Client: The target is a periplasmic fimbrial chaperone protein from Salmonella enterica.

Target sequence: MKIISFGVMAAVIFVSNSITPPVYASEQKLNLNTKSFSVKLGATRVIYHAGTVGATLSVNNPQNYPILVQSSVKAADKSSPAPFLVMPPLFRLEANQQSQLRIVRTGGDMPTDRETLQWVCVKAVPPENEPSDTQAKGATLDLNLSINVCDKLIFRRMP

Starting binder: DDDDEDELEEEIIEKIMKLVIILAIYIFLLFVLEKNEDGDSSKEAYANMYFKISGKDRDITFTISFRLHIDDDN

Backbone model:
């Protein structure tokens, strides 16, 4: 299998310019502060078997600082709420720690003759008291990257 | 199970994350430079950028927030 799915997507974004490598910065000093907030999920697909107490999904904080983890379940359109809850829906995850999310059904009329698709979305968010006060002379650029990952949640009827 | 595929995908995602950050910084700085040609730079500028990568089983959305603060006390 060639790495077609990922290579094509990355190449499309990256291809458009090897034009001007240097940034047109002023002669003033530039202070760059970059901070990333991401999560590492234990699976790319979560199978929810009907009639069970729920499904679990592990979440890892690969950063050396704490993050907030915000989770929810969306319908197949990736926008509308689905009849599932994630517990806990919002929590603090310390540096390099792992936790478990529990996904439970809250009701709804689910088809009895087929699998249905939902999305479990997990977002890494900066904690509230993250300092960004800088008094450095010159220019300061603060960059915060926040990553939201949505994995397939397959609701499967028991045979 | 499919743990091996998940580990490879996550490594690729980390590399893409770095490339997205570098590209976003270059785009933002170019935007700020264009704005400076219209006059003196403001003391504060901000922007948000969103990138989405859709895979077969996973969608990843990158939200990038920029804040530029200039303190010119030379």

Consultant: All structures and binding outcomes here are computed predictions, with no experimental measurement behind them.

Client: The first variant is L30V/I60D. The binder's L30, in the helix, has no stable target contact, while I60, in the second strand, grazes target I147, N148 and V149. What happens?

Consultant: It is predicted to diminish binding greatly, so the starting design remains the baseline. The model cannot place it reliably. A charge beside hydrophobic I147 and V149 may be costly, though L30V could contribute.

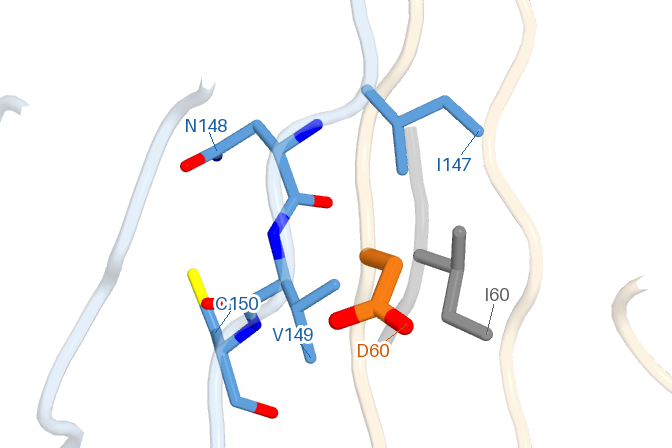
I60D laid onto the earlier pose near target I147, N148 and V149, with the old side chain gray, the new one orange and target residues blue. These views use one predicted model apiece and draw its polar contacts as dashes; the discussion ignores those that don't recur across predictions.

Client: What about L29S/D57N? L29 has no lasting contact. Loop residue D57 rests against target T44 and R45, and meets K152 through a salt bridge and a backbone hydrogen bond.

Consultant: The prediction is about level, and the baseline stays. N57 keeps everything except the salt bridge, while the binder shifts and trades some helix contacts. That charge pair seems dispensable.

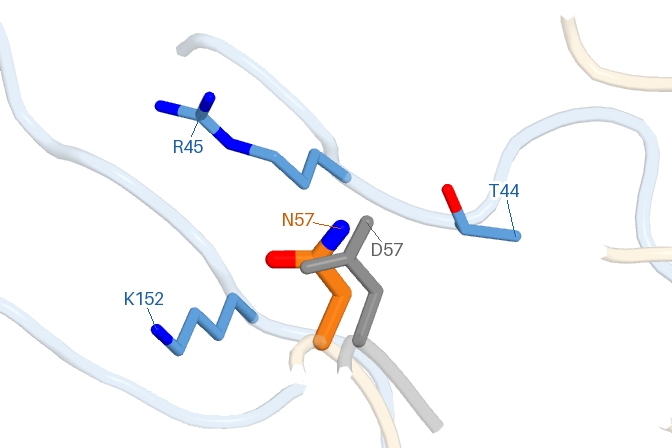
D57N beside target T44, R45 and K152.

Client: And E10N/I25T, in the helix? E10 forms a salt bridge with target K40, and I25 lies against target L32 and L143.

Consultant: This is predicted to boost binding and becomes the baseline. N10 hydrogen-bonds to the backbone of target L41, while T25 only brushes L141 and L143. The amide may suit that backbone better than a carboxylate, but neither replacement is tested alone.

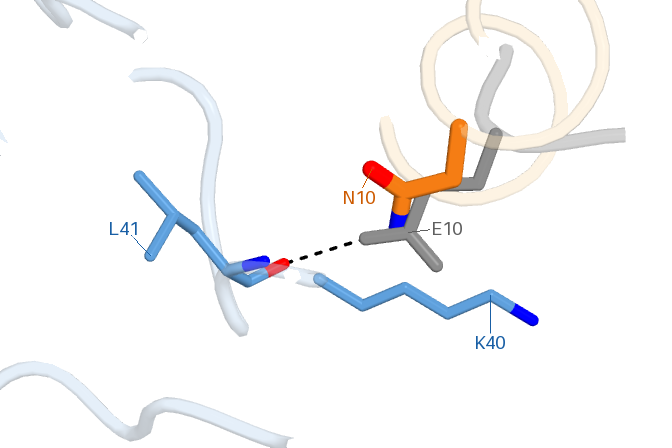
E10N with target K40 and L41.

Client: How does D71M/N74L fare, in the binder's tail? D71 shares a backbone hydrogen bond with target G138, and N74 has no regular partner.

Consultant: Predicted binding hardly changes, so neither is kept. The binder shifts, but M71 retains the bond, which needs no particular side chain, and L74 finds no partner either.

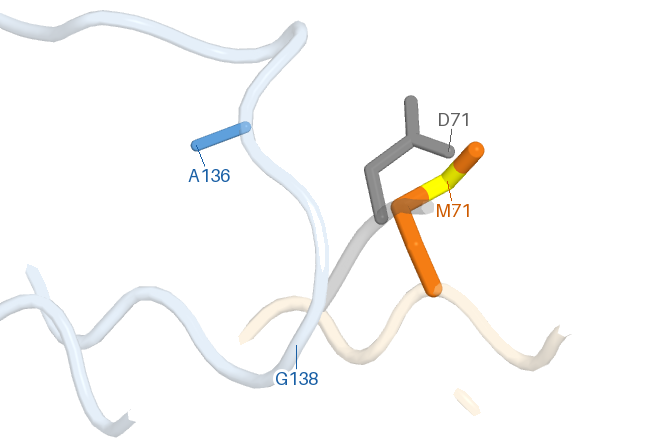
D71M near target A136 and G138.

Client: Next is D59E/L68N, in the second strand. D59 has a salt bridge to target K78 and a backbone bond to C150, while L68 contacts target L141.

Consultant: It comes out behind in the prediction. E59 preserves both interactions and binder I21 gains target T34, but N68 merely skims A139, T140 and L141. Putting a polar group beside a leucine may hurt, as may the longer acid at 59.

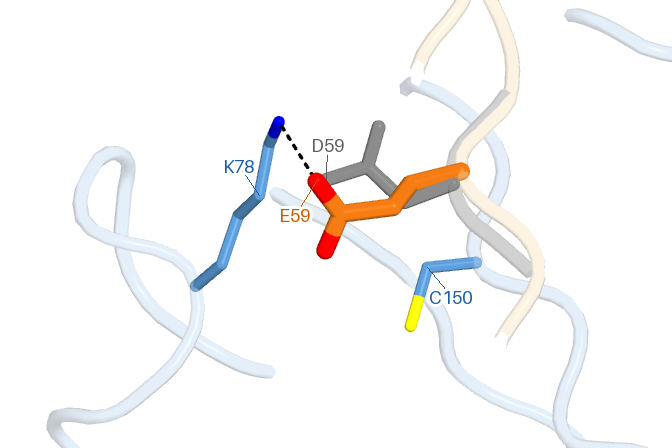
D59E with target K78 and C150.

Client: What of S65K/H69T? These strand residues pair through their backbones with target N144 and T140, respectively.

Consultant: The model finds it about as likely to bind, and the baseline stands. Both bonds survive a shift in position, and binder E14 reaches target K40. Backbone pairing probably leaves these side chains some freedom.

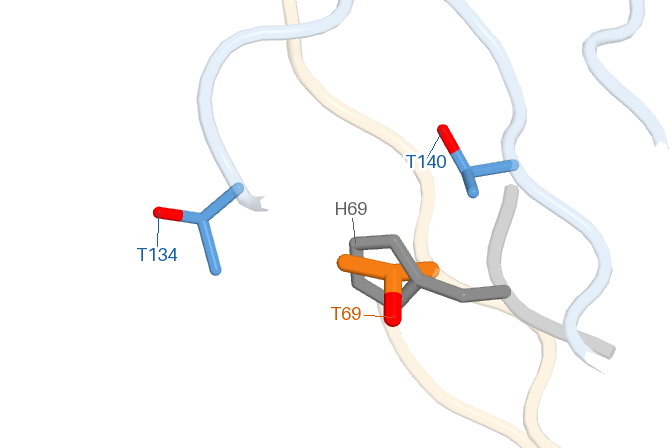
H69T near target T134 and T140.

Client: Then D6M/D59N/F62V? Loop residue D6 hydrogen-bonds to target T44, D59 pairs with target K78, and F62, in the strand, covers target L145 and I147.

Consultant: This variant is less likely to bind, by the model. M6 touches T44 without the hydrogen bond, N59 exchanges K78 for target W119, and V62 reaches only I147. Binder I21, F28 and I64 also lose contacts. Thinner hydrophobic packing is a plausible cause, inseparable here from the polar losses.

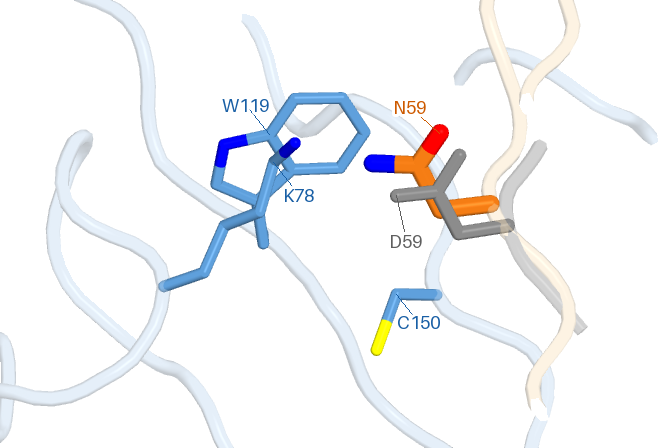
D59N among target K78, W119 and C150.

Client: How about I60L/T63L/I64F, along the strand? I60 grazes target N148, T63 pairs with the backbone of target S146, and I64 sits against target L143 and L145.

Consultant: The set is predicted to diminish binding. L60 gains target V149, and the other two keep their partners. However, helix contacts rearrange, with binder I21 losing L145 and binder F28 losing L141. The bulkier F64 may crowd the helix.

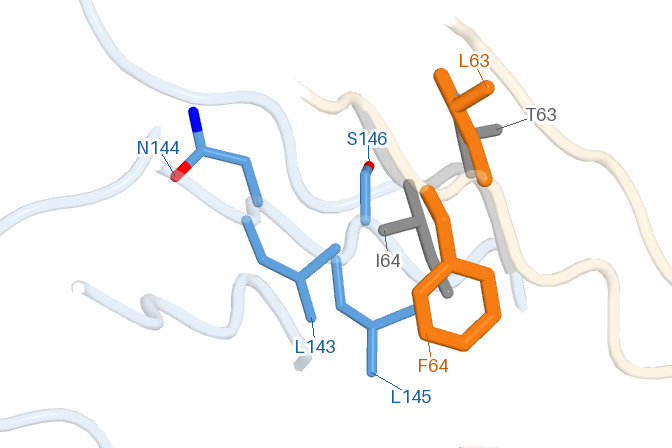
I64F and T63L along target L143, N144, L145 and S146.

Client: And L68M/D71N? L68 leans on target L141, and D71 has its backbone bond to target G138.

Consultant: It comes out roughly even in the prediction and is not adopted. In a shifted pose, N71 adds hydrogen bonds to the backbone of target Q135 and A136, while M68 makes only glancing contacts. A gain and a loss may cancel.

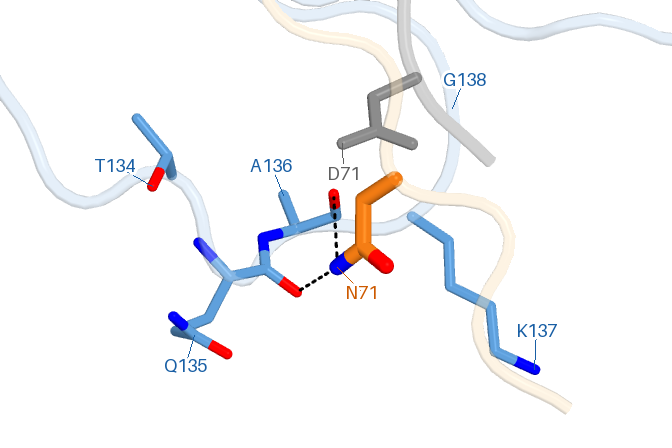
D71N beside target Q135, A136 and G138.

Client: What does R58K/D59E/D71R do? Strand residue R58 forms a salt bridge with target D151, bonds to the backbone of A43, and touches T44 and V149. D59 pairs with target K78, and D71 with target G138.

Consultant: The prediction puts it behind the baseline. K58 keeps only D151, E59 retains its contacts, and R71 adds target T134 and Q135. Lysine preserves charge but lacks arginine's broad hydrogen-bonding group, which may matter, although D59E also features in an earlier losing variant.

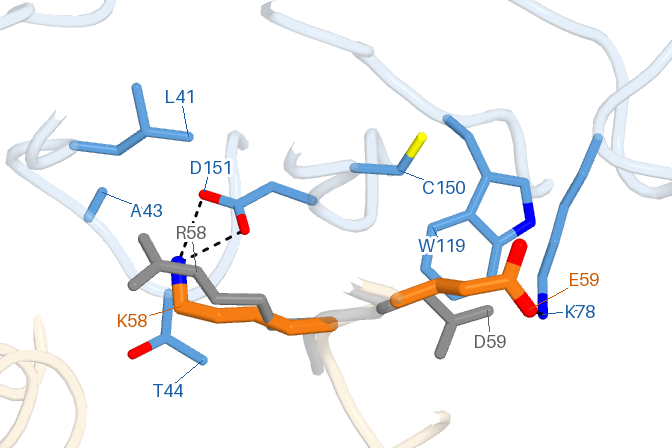
R58K and D59E with target A43, T44, K78 and D151.

Client: What about R58A/L68T? R58 engages target A43, T44, V149 and D151, and L68 meets target L141.

Consultant: By the model, it is far less likely to bind. No dependable pose emerges, so there are no new contacts to read. Removing side-chain support near both ends of the strand is a likely explanation.

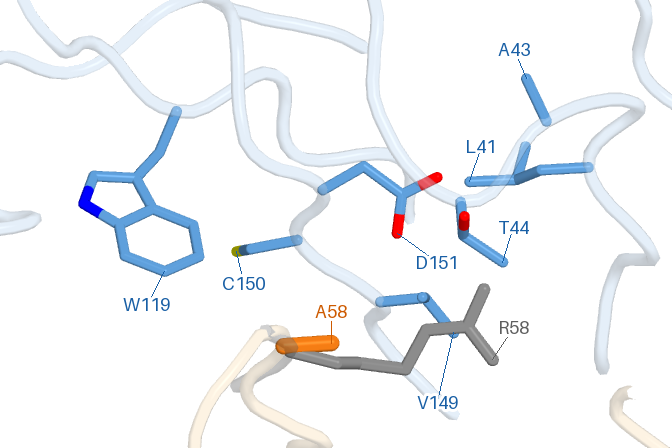
R58A near target A43, T44, V149 and D151.

Client: And F28L/F31I/H69T? In the helix, F28 touches target L141 and F31 has no consistent contact. H69 pairs with the backbone of target T140.

Consultant: These replacements are predicted to diminish binding. L28 reaches L141 and L143, I31 stays unengaged and T69 keeps its bond, but binder F66 loses L141. Since H69T is tolerated alongside S65K, suspicion falls on the lost rings, which may brace the helix against the strand.

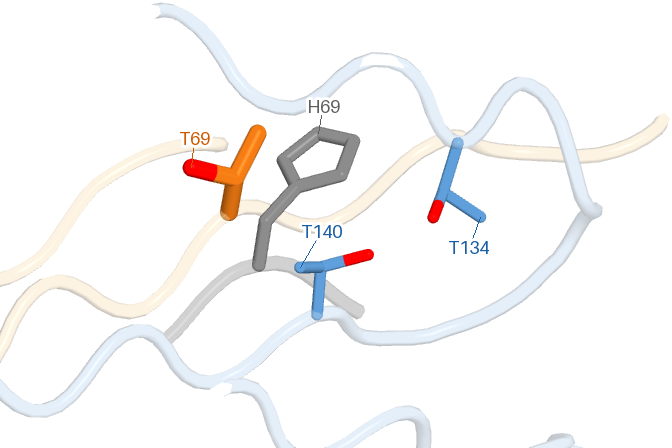
H69T with target T134 and T140.

Client: Next is S54V/I64V/D71N. S54, in the first strand, has no stable contact. I64 lies on target L143 and L145, and D71 bonds to target G138.

Consultant: It comes out ahead in the prediction, and all three enter the baseline. The binder shifts, with V54 brushing target K2, I3 and K78, and V64 keeping both leucines. N71 bonds to the backbone of target Q135 and A136. Those bonds may help, but they also appear in the level L68M/D71N variant, so N71 cannot take sole credit.

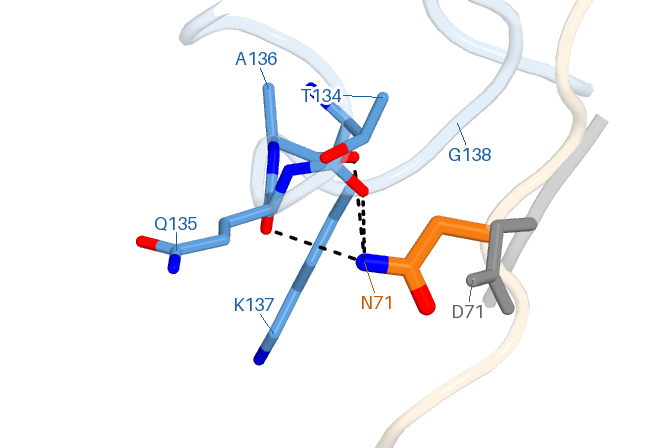
D71N near target Q135, A136 and G138, with the old binder laid onto the new pose.

Client: How does N10D/I60H compare? N10 now rests against target K40, and I60 lightly touches target N148 and V149.

Consultant: Binding becomes less likely, by the model. D10 forms a salt bridge with K40 and H60 remains in loose contact, while binder D6 loses its hold on target A43 and T44. An acid at 10 may unsettle the nearby loop, or histidine may be too polar for 60.

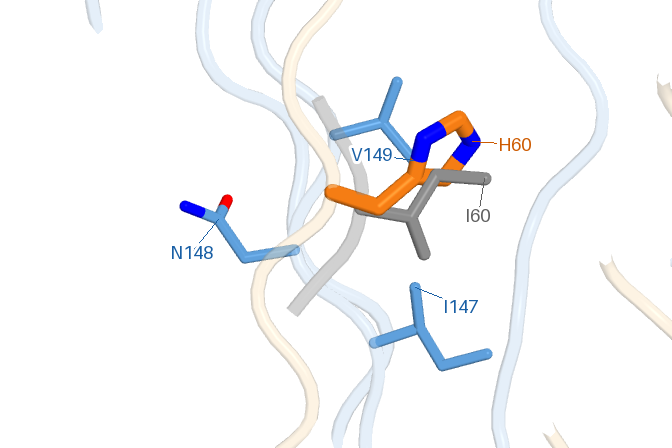
I60H beside target I147, N148 and V149.

Client: What about L19P/V54I? Helix residue L19 grazes target M9, and V54 grazes target K2, I3 and K78.

Consultant: This pair falls behind in the prediction. P19 has no lasting contact, I54 stays peripheral, and the binder shifts, with D6 again losing target A43 and T44. Proline lacks the backbone hydrogen a helix needs, so distortion is a reasonable guess.

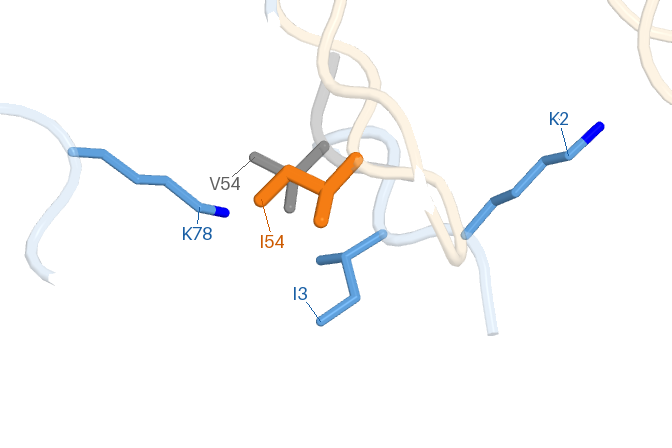
V54I near target K2, I3 and K78.

Client: And S65K/N71D? S65 pairs with the backbone of target N144, while N71 bonds to target Q135, A136 and G138.

Consultant: Predicted binding is essentially unchanged, as is the baseline. The pose moves, K65 keeps its pairing, and D71 retains only G138. This suggests the extra bonds from N71 count for little, unless K65 compensates.

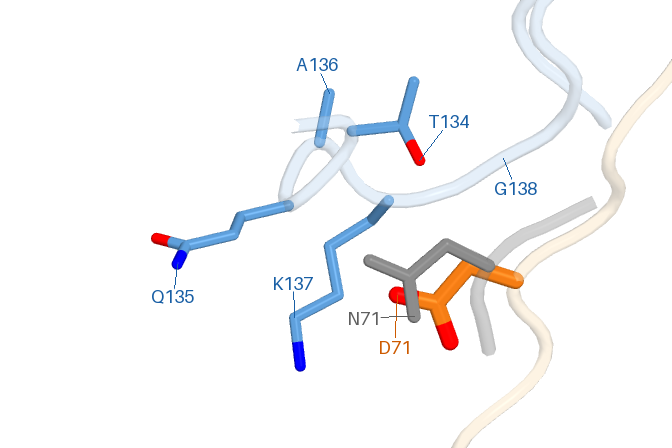
N71D with target Q135, A136 and G138.

Client: What happens with I12E/D59T? I12, in the helix, has no regular target partner. D59 has its salt bridge to target K78 and backbone bond to C150.

Consultant: The pair is predicted to boost binding and is carried forward. T59 hydrogen-bonds to K78 and keeps C150, while E12 stays unengaged. As the pose shifts, binder E7 takes over target T44 from D6, and binder I60 gains target I147. Threonine's preference for strands may help, though E12 could act indirectly.

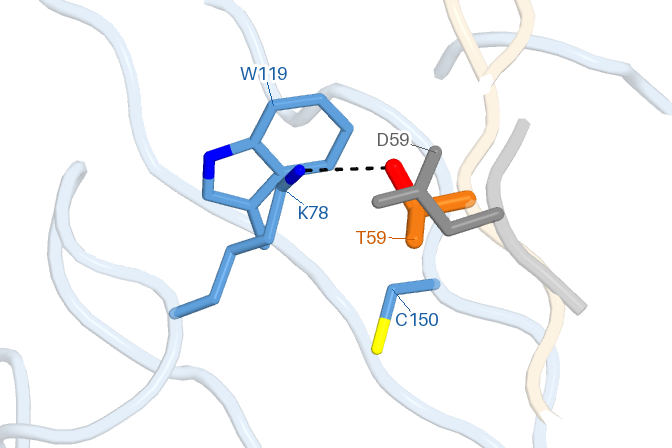
D59T among target K78, W119 and C150.

Client: And R58H/T63Y? R58 contacts target A43, T44, V149 and D151, and T63 pairs with the backbone of target S146.

Consultant: The model makes this variant less likely to bind. H58 keeps only T44, while Y63 adds packing against target K123 and S146. The binder shifts, and its N10 and D57 lose hydrogen bonds to the target backbone. Histidine, shorter and mostly neutral, probably cannot replace arginine's network.

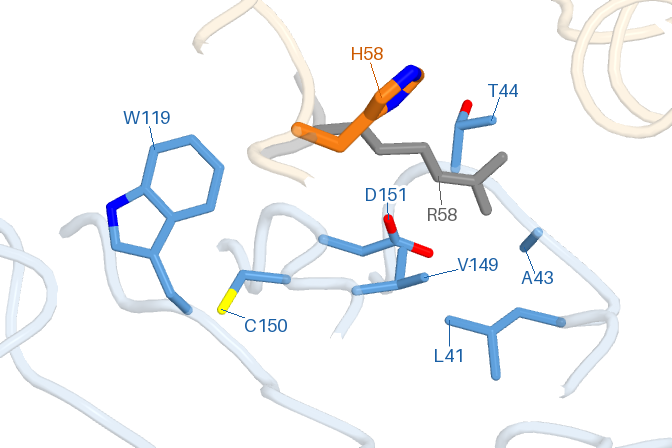
R58H near target A43, T44, V149 and D151.

Client: Which design is best overall?

Consultant: The one carrying E10N/I12E/I25T/S54V/D59T/I64V/D71N. It comes out far ahead of the start in the prediction, with a confidently modelled interface.

Final binder: DDDDEDELENEEIEKIMKLVIILATYIFLLFVLEKNEDGDSSKEAYANMYFKIVGKDRTITFTVSFRLHINDDN

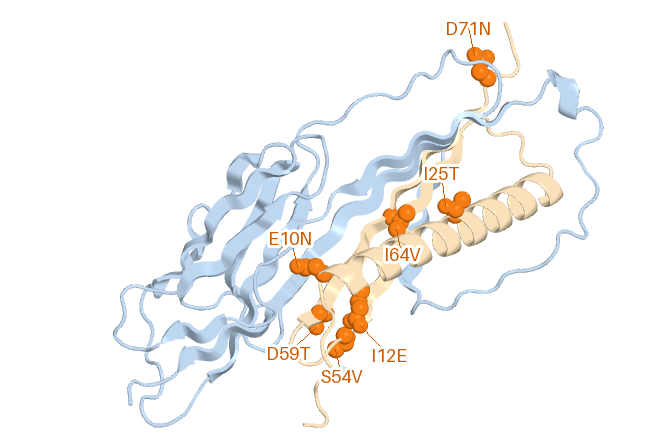
The final complex, with the target pale blue, the binder pale orange and side chains that differ from the start as orange spheres.

Client: So what does this target want from a binder?

Consultant: The predictions favor an extended binder segment, from 57 to 71, pairing backbone to backbone with the target from K152 to G138. Side chains alternate sides along a strand, and here one face is hydrophobic: binder I60, F62, V64, F66 and L68 cover target V149, I147, L145, L143 and L141, helped by M17, I21 and F28 from the binder's helix. Binder positions 65, 69 and 71 appear more tolerant.

Among the binder's polar residues, the predictions favor arginine at 58, reaching both target D151 and the A43 backbone. Variants with lysine, histidine or alanine there all fall behind. Neutral hydrogen-bonding residues, asparagine at 10 and threonine at 59, feature in gains, so salt bridges there seem unnecessary.

The predictions disfavor variants with polar residues at 60 or 68, smaller side chains at 28, 31 or 62, an aromatic ring at 64, or proline in the helix. Because every variant combines replacements, each of these preferences remains an inference.